The binder covers a mostly helical surface near the start of the sequence of probable terpene synthase 11, a protein from the olive family (Oleaceae). Every structure here is modeled and every verdict on binding is a prediction from those models, with nothing measured.

The target sequence is: MDKTICSKGIEELQERTRNALQRALDPMAAMELIDTLQWLGIAYNYEEEIDSWLNKLINWDAGDDLHATALRFRLLRTDGFPVSCDVFKKFMEKNGKFKESISQDTRGLLSLYEASSLGASGEDILLKP

The starting design, a 90-residue minibinder, is: MSRLEEYEKLLREMEEFLEYIREHGEPNEPTEFAIRALRRAIDYFRDAIEGYKEGKISEREAESKVEIATAMMDIAEEILEEVEEEEEEQ

Computed backbone of the complex, before any changes:
């Protein structure tokens, strides 16, 4: 009986979360919510909305934002979409090291590290120190 | 109260809630997940407010971002409520 309150809140939470994904205007916003749902293990409740966004992300340009680039890469790769590591080349020097301006981007570097953790694929560009 | 003032008030409340949980929360995995979700929500919410104040995003865009941040916060609250209920039953 005491858990009945929790299940009522869960249904309301799920509806609000689904609406947030459906009404999102910004791919970055959608990616942040999708990422949160995935690492919490509840993304399966929003499969349709997430698939819709992943298909939009295929054609979306993350620009010069390392965090957005790494997050897009990880989300698409996790769902089986082919995304080239070449998207990271604009953040690197020709010797394979990341540009100095990137060393101060803590959020972007963390996202890149998370992308490289999918790196059972053995992709060298993601593992360079 | 203006829309911006409402957003700033909510952000302060979220920051206070995070600080309370960090000081008084049990050191377990679900609580750590809730803290991470709340930190992410706060960071995203702050970015939305700043973008709106600087005129870089429209009111509608800001509202959309706030809705996303609110969803993240609600998820964190649900996790913490679930942990608290389980601990009392144990």
């Amino acid at each position: 009986m005491d858990k009945t309150i929790c299940s009522k809140g869960i249904e309301e939470l799920q509806e609000r979360t689904r609406n947030a994904l459906q009404r999102a205007l910004d791919p970055m916003a959608a990616m942040e919510l999708i990422d949160t749902l995935q690492w919490l293990g509840i993304a399966y409740n929003y499969e349709e909305e997430i698939d819709s966004w992943l298909n939009k992300l295929i054609n979306w340009d993350a620009g010069d934002d390392l965090h957005a680039t790494a997050l897009r890469f990880r989300l698409l790769r996790t769902d089986g979409f082919p995304v080239s590591c070449d998207v990271f080349k604009k953040f690197m020097e020709k010797n394979g090291k990341f540009k100095e301006s990137i060393s101060q981007d803590t959020r972007g570097l963390l996202s890149l590290y998370e992308a490289s953790s999918l790196g059972a694929s053995g992709e060298d560009i993601l593992l360079k120190p | 109260m203006s829309r911006l003032e409402e957003y700033e008030k909510l952000l302060r409340e979220m920051e206070e809630f995070l600080e309370y949980i960090r000081e008084h929360g049990e050191p377990n995995e679900p609580t750590e997940f809730a803290i991470r979700a709340l930190r992410r929500a706060i960071d995203y919410f702050r970015d939305a407010i700043e973008g709106y104040k600087e005129g870089k995003i429209s009111e509608r865009e800001a509202e959309s971002k706030v809705e996303i941040a609110t969803a993240m916060m609600d998820i964190a609250e649900e996790i913490l409520e679930e942990v608290e209920e389980e601990e009392e039953e144990q």

The design meets the target with its second and third helices. Swaps are always in the binder, and each mutant is built on and compared with the reference, the best design so far.

Is K65R+I68L predicted to bind the target better than the reference, worse, or the same? Worse. In the starting design, the binder's K65 forms a salt bridge with target D26, while I68 rests against target A20, A29 and L33. The mutant cannot be placed reliably, so its contacts are unknown. Both swaps preserve chemical character but alter shape, which may matter on a closely fitted surface. Either could be responsible, and neither is kept.

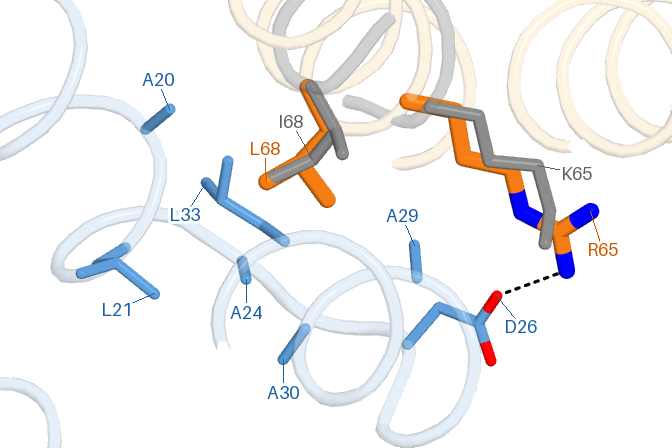
I68L and K65R near target A20, D26, A29 and L33, with old side chains in gray, new ones in orange and target residues in blue. The close-ups each come from a single predicted structure, whose polar contacts are dashed; the discussion ignores those that don't recur across predictions.

Does I79L+E85N cost any predicted binding? No, it holds about level. On the third helix, the binder's I79 lies against target L40, and E85 only grazes target C6. Leucine keeps position 79 hydrophobic, and position 85 has little contact to lose, which could explain the tie. The mutant's placement is uncertain, however, so this reading is tentative. The reference stays.

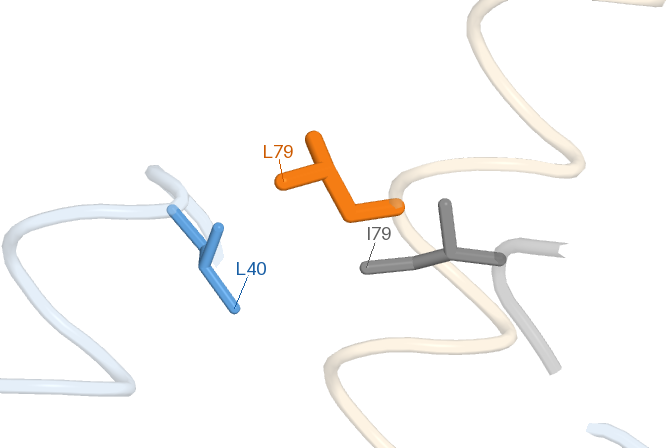
I79L beside target L40.

Is it true that A37T+R40K leaves predicted binding unaffected? No, it rises. On the second helix, the binder's R40 pairs with target D35 and leans on W39, whereas K40 lies along target E32 and forms a salt bridge there. A37 brushes target W39, and T37 brushes T36 instead. The binder's F33 also gains target T36, while R36 loses its hold on W39. The helix may settle more favorably this way, though neither swap can be credited alone. Both enter the reference.

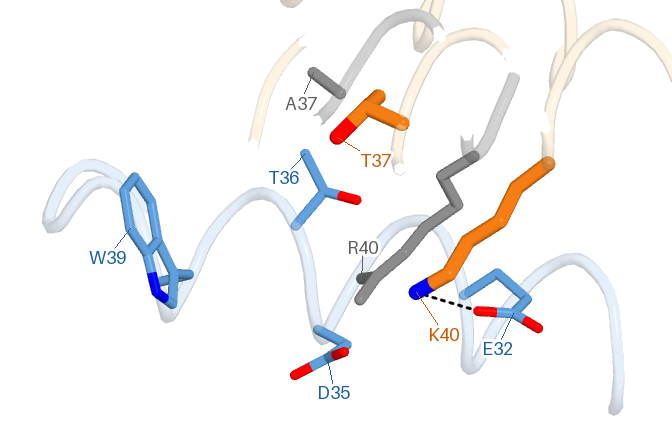
R40K and A37T with target E32, D35, T36 and W39.

How does Y44H+I79V compare with this reference in predicted binding? It is far better. The binder's Y44 rests on target A29, but the smaller H44 nestles against M28, A29 and E32 and donates a hydrogen bond to E32. V79 keeps the contact with target L40 that I79 made, and the binder's K40 gives up its salt bridge to target E32. The closer fit of histidine is a plausible source of the gain, although valine may contribute. Both swaps are carried forward.

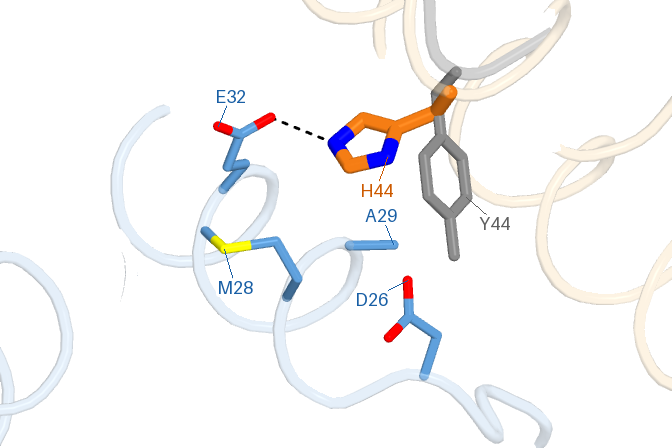
Y44H with target M28, A29 and E32.

Is there a predicted cost to E23N+E81I? No, binding is essentially unchanged. Binder position 23, on the first helix, and position 81, on the third, make no lasting contact with the target before or after. The binder's M72 picks up contact with target E32, without evident benefit. Removing charges away from the interface seems to matter little here, and the reference stands.

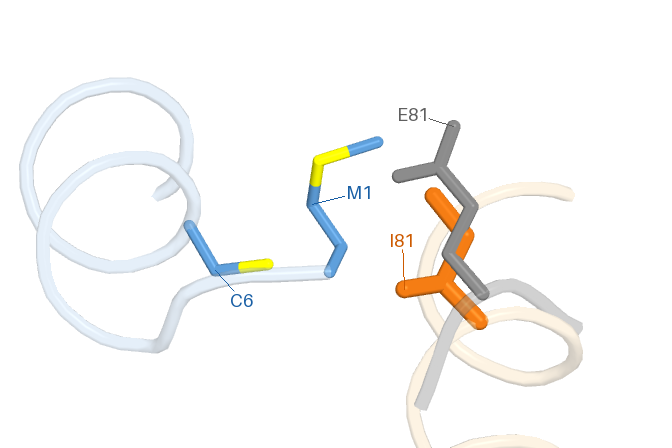
E81I with target M1 and C6.

Would H44W+I68V leave modeled binding where it is? No, it drops sharply. The binder's W44 still touches target M28, A29 and E32, but lacks histidine's hydrogen bond. Shortening I68 to valine keeps target A29 and L33 while losing A20 and A24. The binder's K40 regains its bridge to target E32, and R60 loses a hydrogen bond to the backbone of target R23. A bulky ring at one site and thinner packing at the other could both hurt, and the pair is dropped.

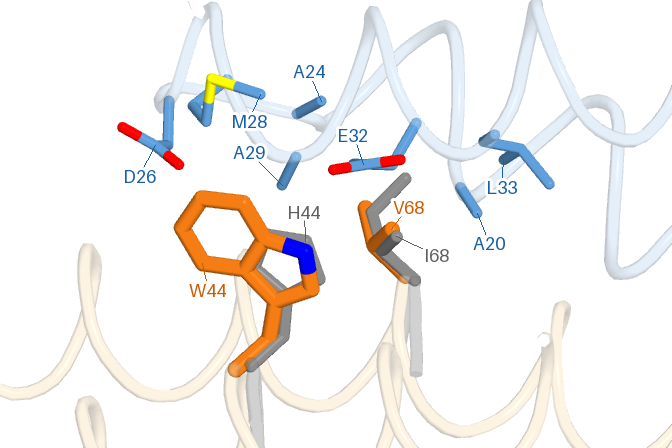
I68V and H44W with target A20, A24, M28, A29, E32 and L33.

Does I68V+D74E come out better, worse or the same in predicted binding? About the same. This time the binder's V68 retains target A20, A29 and L33, losing only A24. E74, like D74, lies against target L13 and pairs with R16. The binder's E61 gains target L25, while R60 loses its backbone hydrogen bond. Valine can evidently be tolerated in this setting, which suggests tryptophan was the larger problem in the previous mutant, unless E74 is masking a cost. The reference is unchanged.

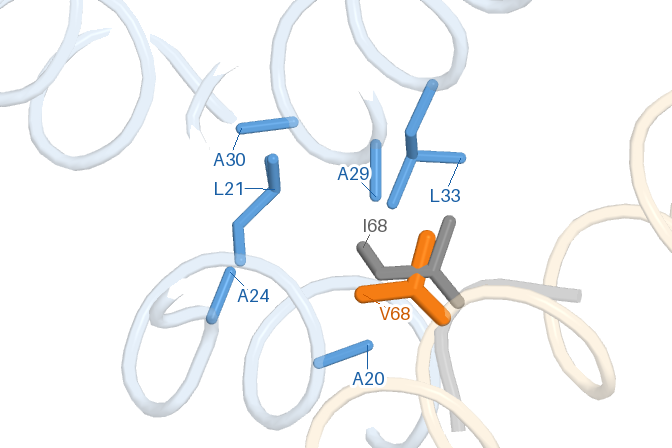
I68V with target A20, A24, A29 and L33.

Does F33L+D74E sacrifice any predicted binding? Yes, a great deal. On the second helix, the binder's F33 spans target T36, W39 and L40, whereas L33 reaches only W39 and L40. E74 preserves the contacts of D74. Neighbors rearrange: the binder's R36 gains target W39 and a salt bridge to E114, but K40 loses target E32 and H44 loses M28. Since D74E just appeared in a neutral mutant, the likelier cause is removal of the broad aromatic ring. The mutant is set aside.

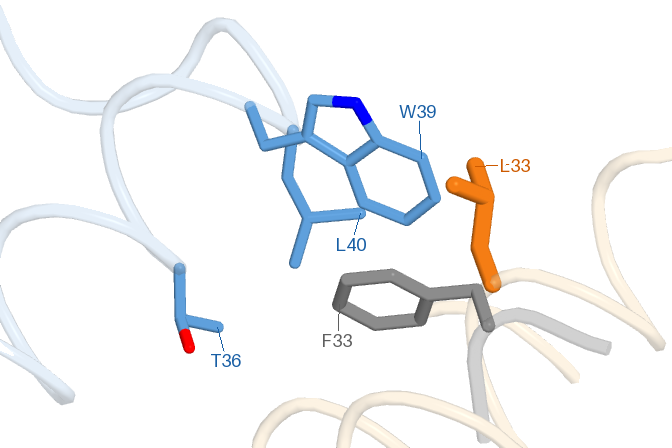
F33L with target T36, W39 and L40.

Is predicted binding indifferent to F33I+I68F? No, it falls steeply. The binder's F33 normally covers target T36, W39 and L40, and I68 fits among target A20, A24, A29 and L33. No dependable bound arrangement emerges for the mutant. Isoleucine may cover too little of the first patch, and phenylalanine may crowd the second, but their effects cannot be separated. Neither is adopted.

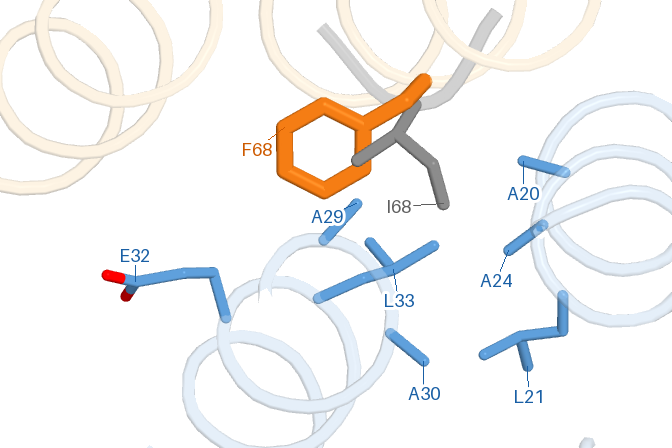
I68F among target A20, A24, A29 and L33.

Where does K65L+D74E stand against the reference in predicted binding? It is better. The binder's L65 still lies against target D26, though it cannot form lysine's salt bridge, and E74 maintains contact with target L13 and R16. The binder's E61 gains target L25 and M72 gains E32, while H44, R60 and E78 each shed some contact.

These exchanges do not clearly explain the improvement. An exposed salt bridge may be worth little because water competes for both charges, and leucine and glutamate both suit a helix well. Both swaps join the reference.

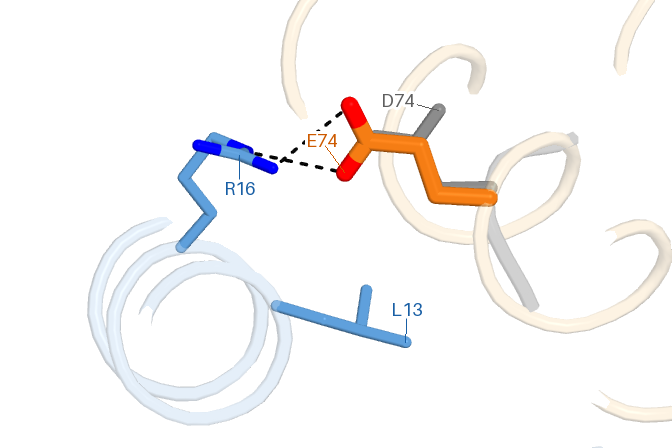
D74E with target L13 and R16.

Is any predicted binding lost with P30K+R60K? No, it stays about the same. Binder position 30, on the second helix, has no persistent target contact as proline or lysine. On the third helix, R60 lies against target L25, while K60 only skims it. That contact appears to tolerate some loosening, but there is no gain, so the reference remains.

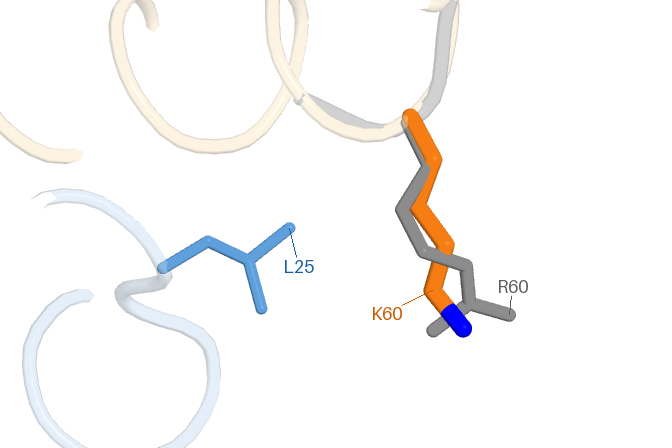
R60K beside target L25.

Can F33L+I68V be made without changing predicted binding? No, it drops a long way. The binder's L33 again misses target T36, and V68 loses target A20 and A24. The binder's S64 also loses its hydrogen bonds to the backbone of target R23 and L25, and E61 leaves L25, although H44 regains packing against target E32. Shrinking both hydrophobic side chains seems to loosen the wider interface. Every mutant lacking F33 has fared badly, though always with a second swap. This pair is discarded.

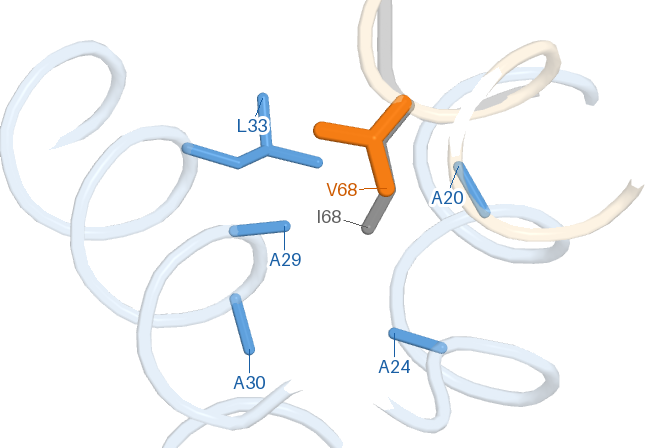
I68V with target A20, A24, A29 and L33.

Is M72D+E85W expected to bind better, worse or the same? Far worse. In the middle of the third helix, the binder's M72 lies across target E32 and L33, but D72 scarcely reaches L33 and T36. W85 finds target M1, where E85 had no stable contact, and the binder's E78 loses target I10. Aspartate probably hurts by replacing a flexible hydrophobic chain with a short, charged one near acidic target E32. The new contact at the edge does not rescue the mutant, and the reference holds.

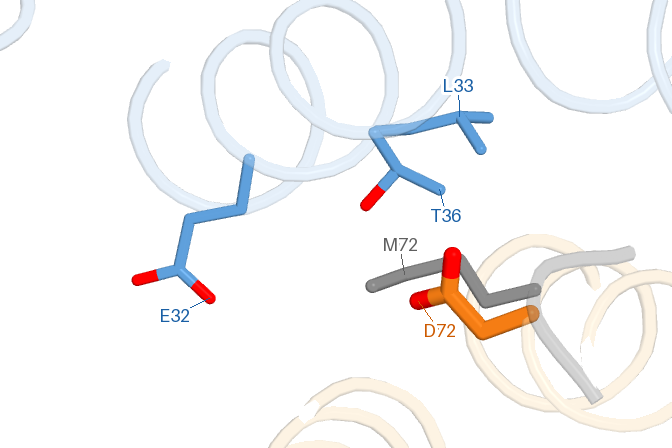
M72D with target E32, L33 and T36.

Does R60F+S64W carry a predicted penalty? Yes, a large one. The binder's R60 and S64 both touch target L25, and S64 hydrogen-bonds to the backbone of R23 and L25. The mutant has no trustworthy placement from which to read contacts. Tryptophan lacks serine's hydroxyl and needs much more room, so it may keep the helix from approaching this target loop, though phenylalanine could also interfere. Neither swap is retained.

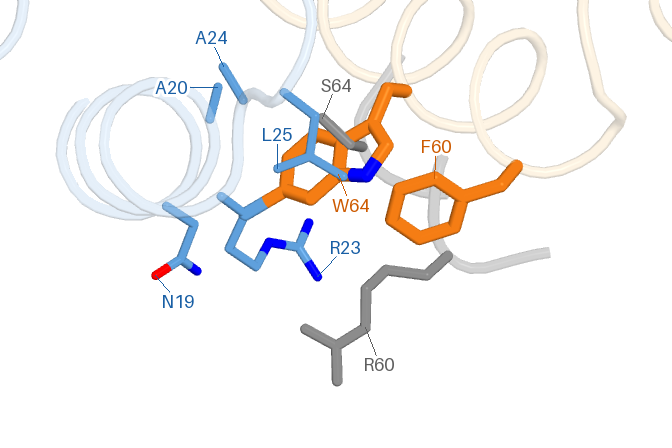
S64W and R60F near target R23, A24 and L25.

Is it true that E29I+H44I leaves predicted binding unaffected? Yes, essentially. The binder's I29 rests on target W39, as E29 does. I44 contacts target A29 and E32, giving up M28 and histidine's hydrogen bond. Meanwhile the binder's K40 restores its salt bridge to target E32, and E78 loses I10. The hydrogen bond therefore looks replaceable. With histidine and isoleucine in stronger designs, and tyrosine and tryptophan in weaker ones, moderate size may matter more at position 44. The reference is kept.

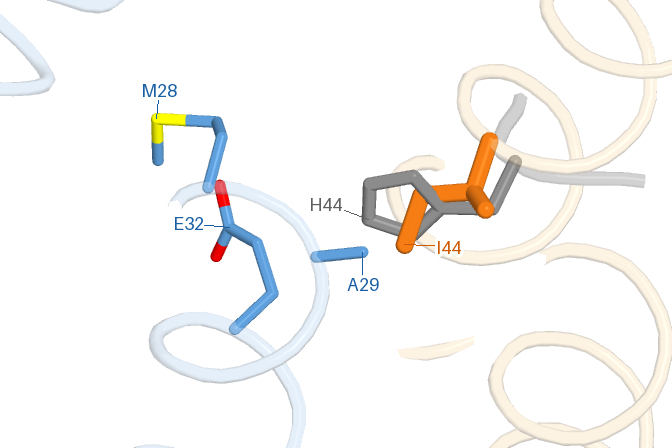
H44I with target M28, A29 and E32.

Does R36W+K40F make predicted binding better, worse or no different? Much worse. The binder's R36 only grazes target W39, while W36 reaches target L110. F40 keeps lysine's contact with target E32 and adds H67 and R107. However, the binder's F33 loses target L40, L65 loses D26 and E78 loses I10. The large rings may shift the binder off its main patch, and they also remove positive charge beside an acidic stretch of the target. The pair is rejected.

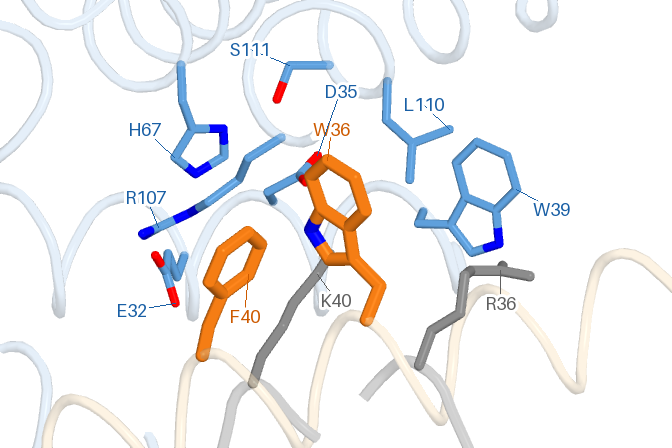
K40F and R36W with target E32, W39, H67, R107 and L110.

Does E67K+E74K cost anything in modeled binding? Yes, much of it is lost. The binder's E67 pairs with target R23 and touches A20, while E74 pairs with target R16 and touches L13. Lysines put positive charge where those arginines had acidic partners. Repulsion is the natural inference, but the mutant's position is too uncertain to confirm it or to divide the blame. Both glutamates stay.

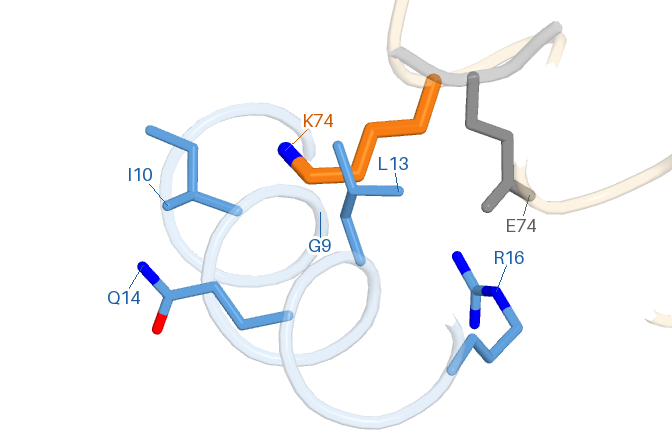
E74K near target L13 and R16, with the mutant laid onto the earlier design's pose.

Would R36Y+M72I leave predicted binding intact? No, it falls sharply. The binder's Y36 trades arginine's faint contact with target W39 for packing against L110 and a hydrogen bond to E114. I72 touches target E32 and L33, just as methionine does. The contacts do not explain the loss. Branched isoleucine may fit less well than flexible methionine, or an aromatic at position 36 may again be unhelpful. Neither swap is kept.

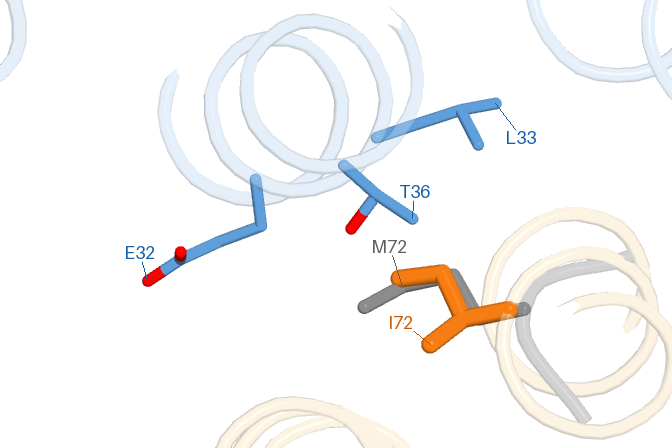
M72I with target E32, L33 and T36.

The best design overall carries A37T+R40K+Y44H+K65L+D74E+I79V. It is predicted to bind far better than the starting design, and its interface is modeled with confidence.

Its sequence is: MSRLEEYEKLLREMEEFLEYIREHGEPNEPTEFAIRTLRKAIDHFRDAIEGYKEGKISEREAESLVEIATAMMEIAEEVLEEVEEEEEEQ

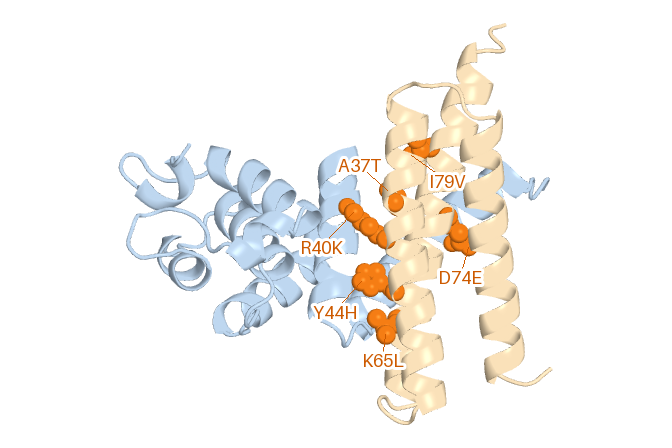
The final complex, with the target in pale blue, the binder in pale orange and side chains that differ from the start as orange spheres.

The predictions favor a binder with closely fitted hydrophobic side chains: phenylalanine at 33 over target T36, W39 and L40, isoleucine at 68 among target A20, A24, A29 and L33, and methionine at 72 across target E32 and L33. The binder's I75 and V79 extend this surface to target L13, T36 and L40. Position 44 suits a medium-sized residue such as histidine or isoleucine beside target A29 and E32.

Around that core, the models favor acidic binder residues at 67 and 74 facing target R23 and R16, a small serine at 64 against the target's loop backbone, lysine at 40 near target E32, and leucine at 65 beside target D26. Because the swaps come in pairs, these preferences remain inferences. The predictions argue against shrinking the binder's F33, putting aspartate at 72, reversing the charges at 67 and 74, or adding bulky rings at 36, 40, 44, 60, 64 or 68, even when those rings reach new parts of the target.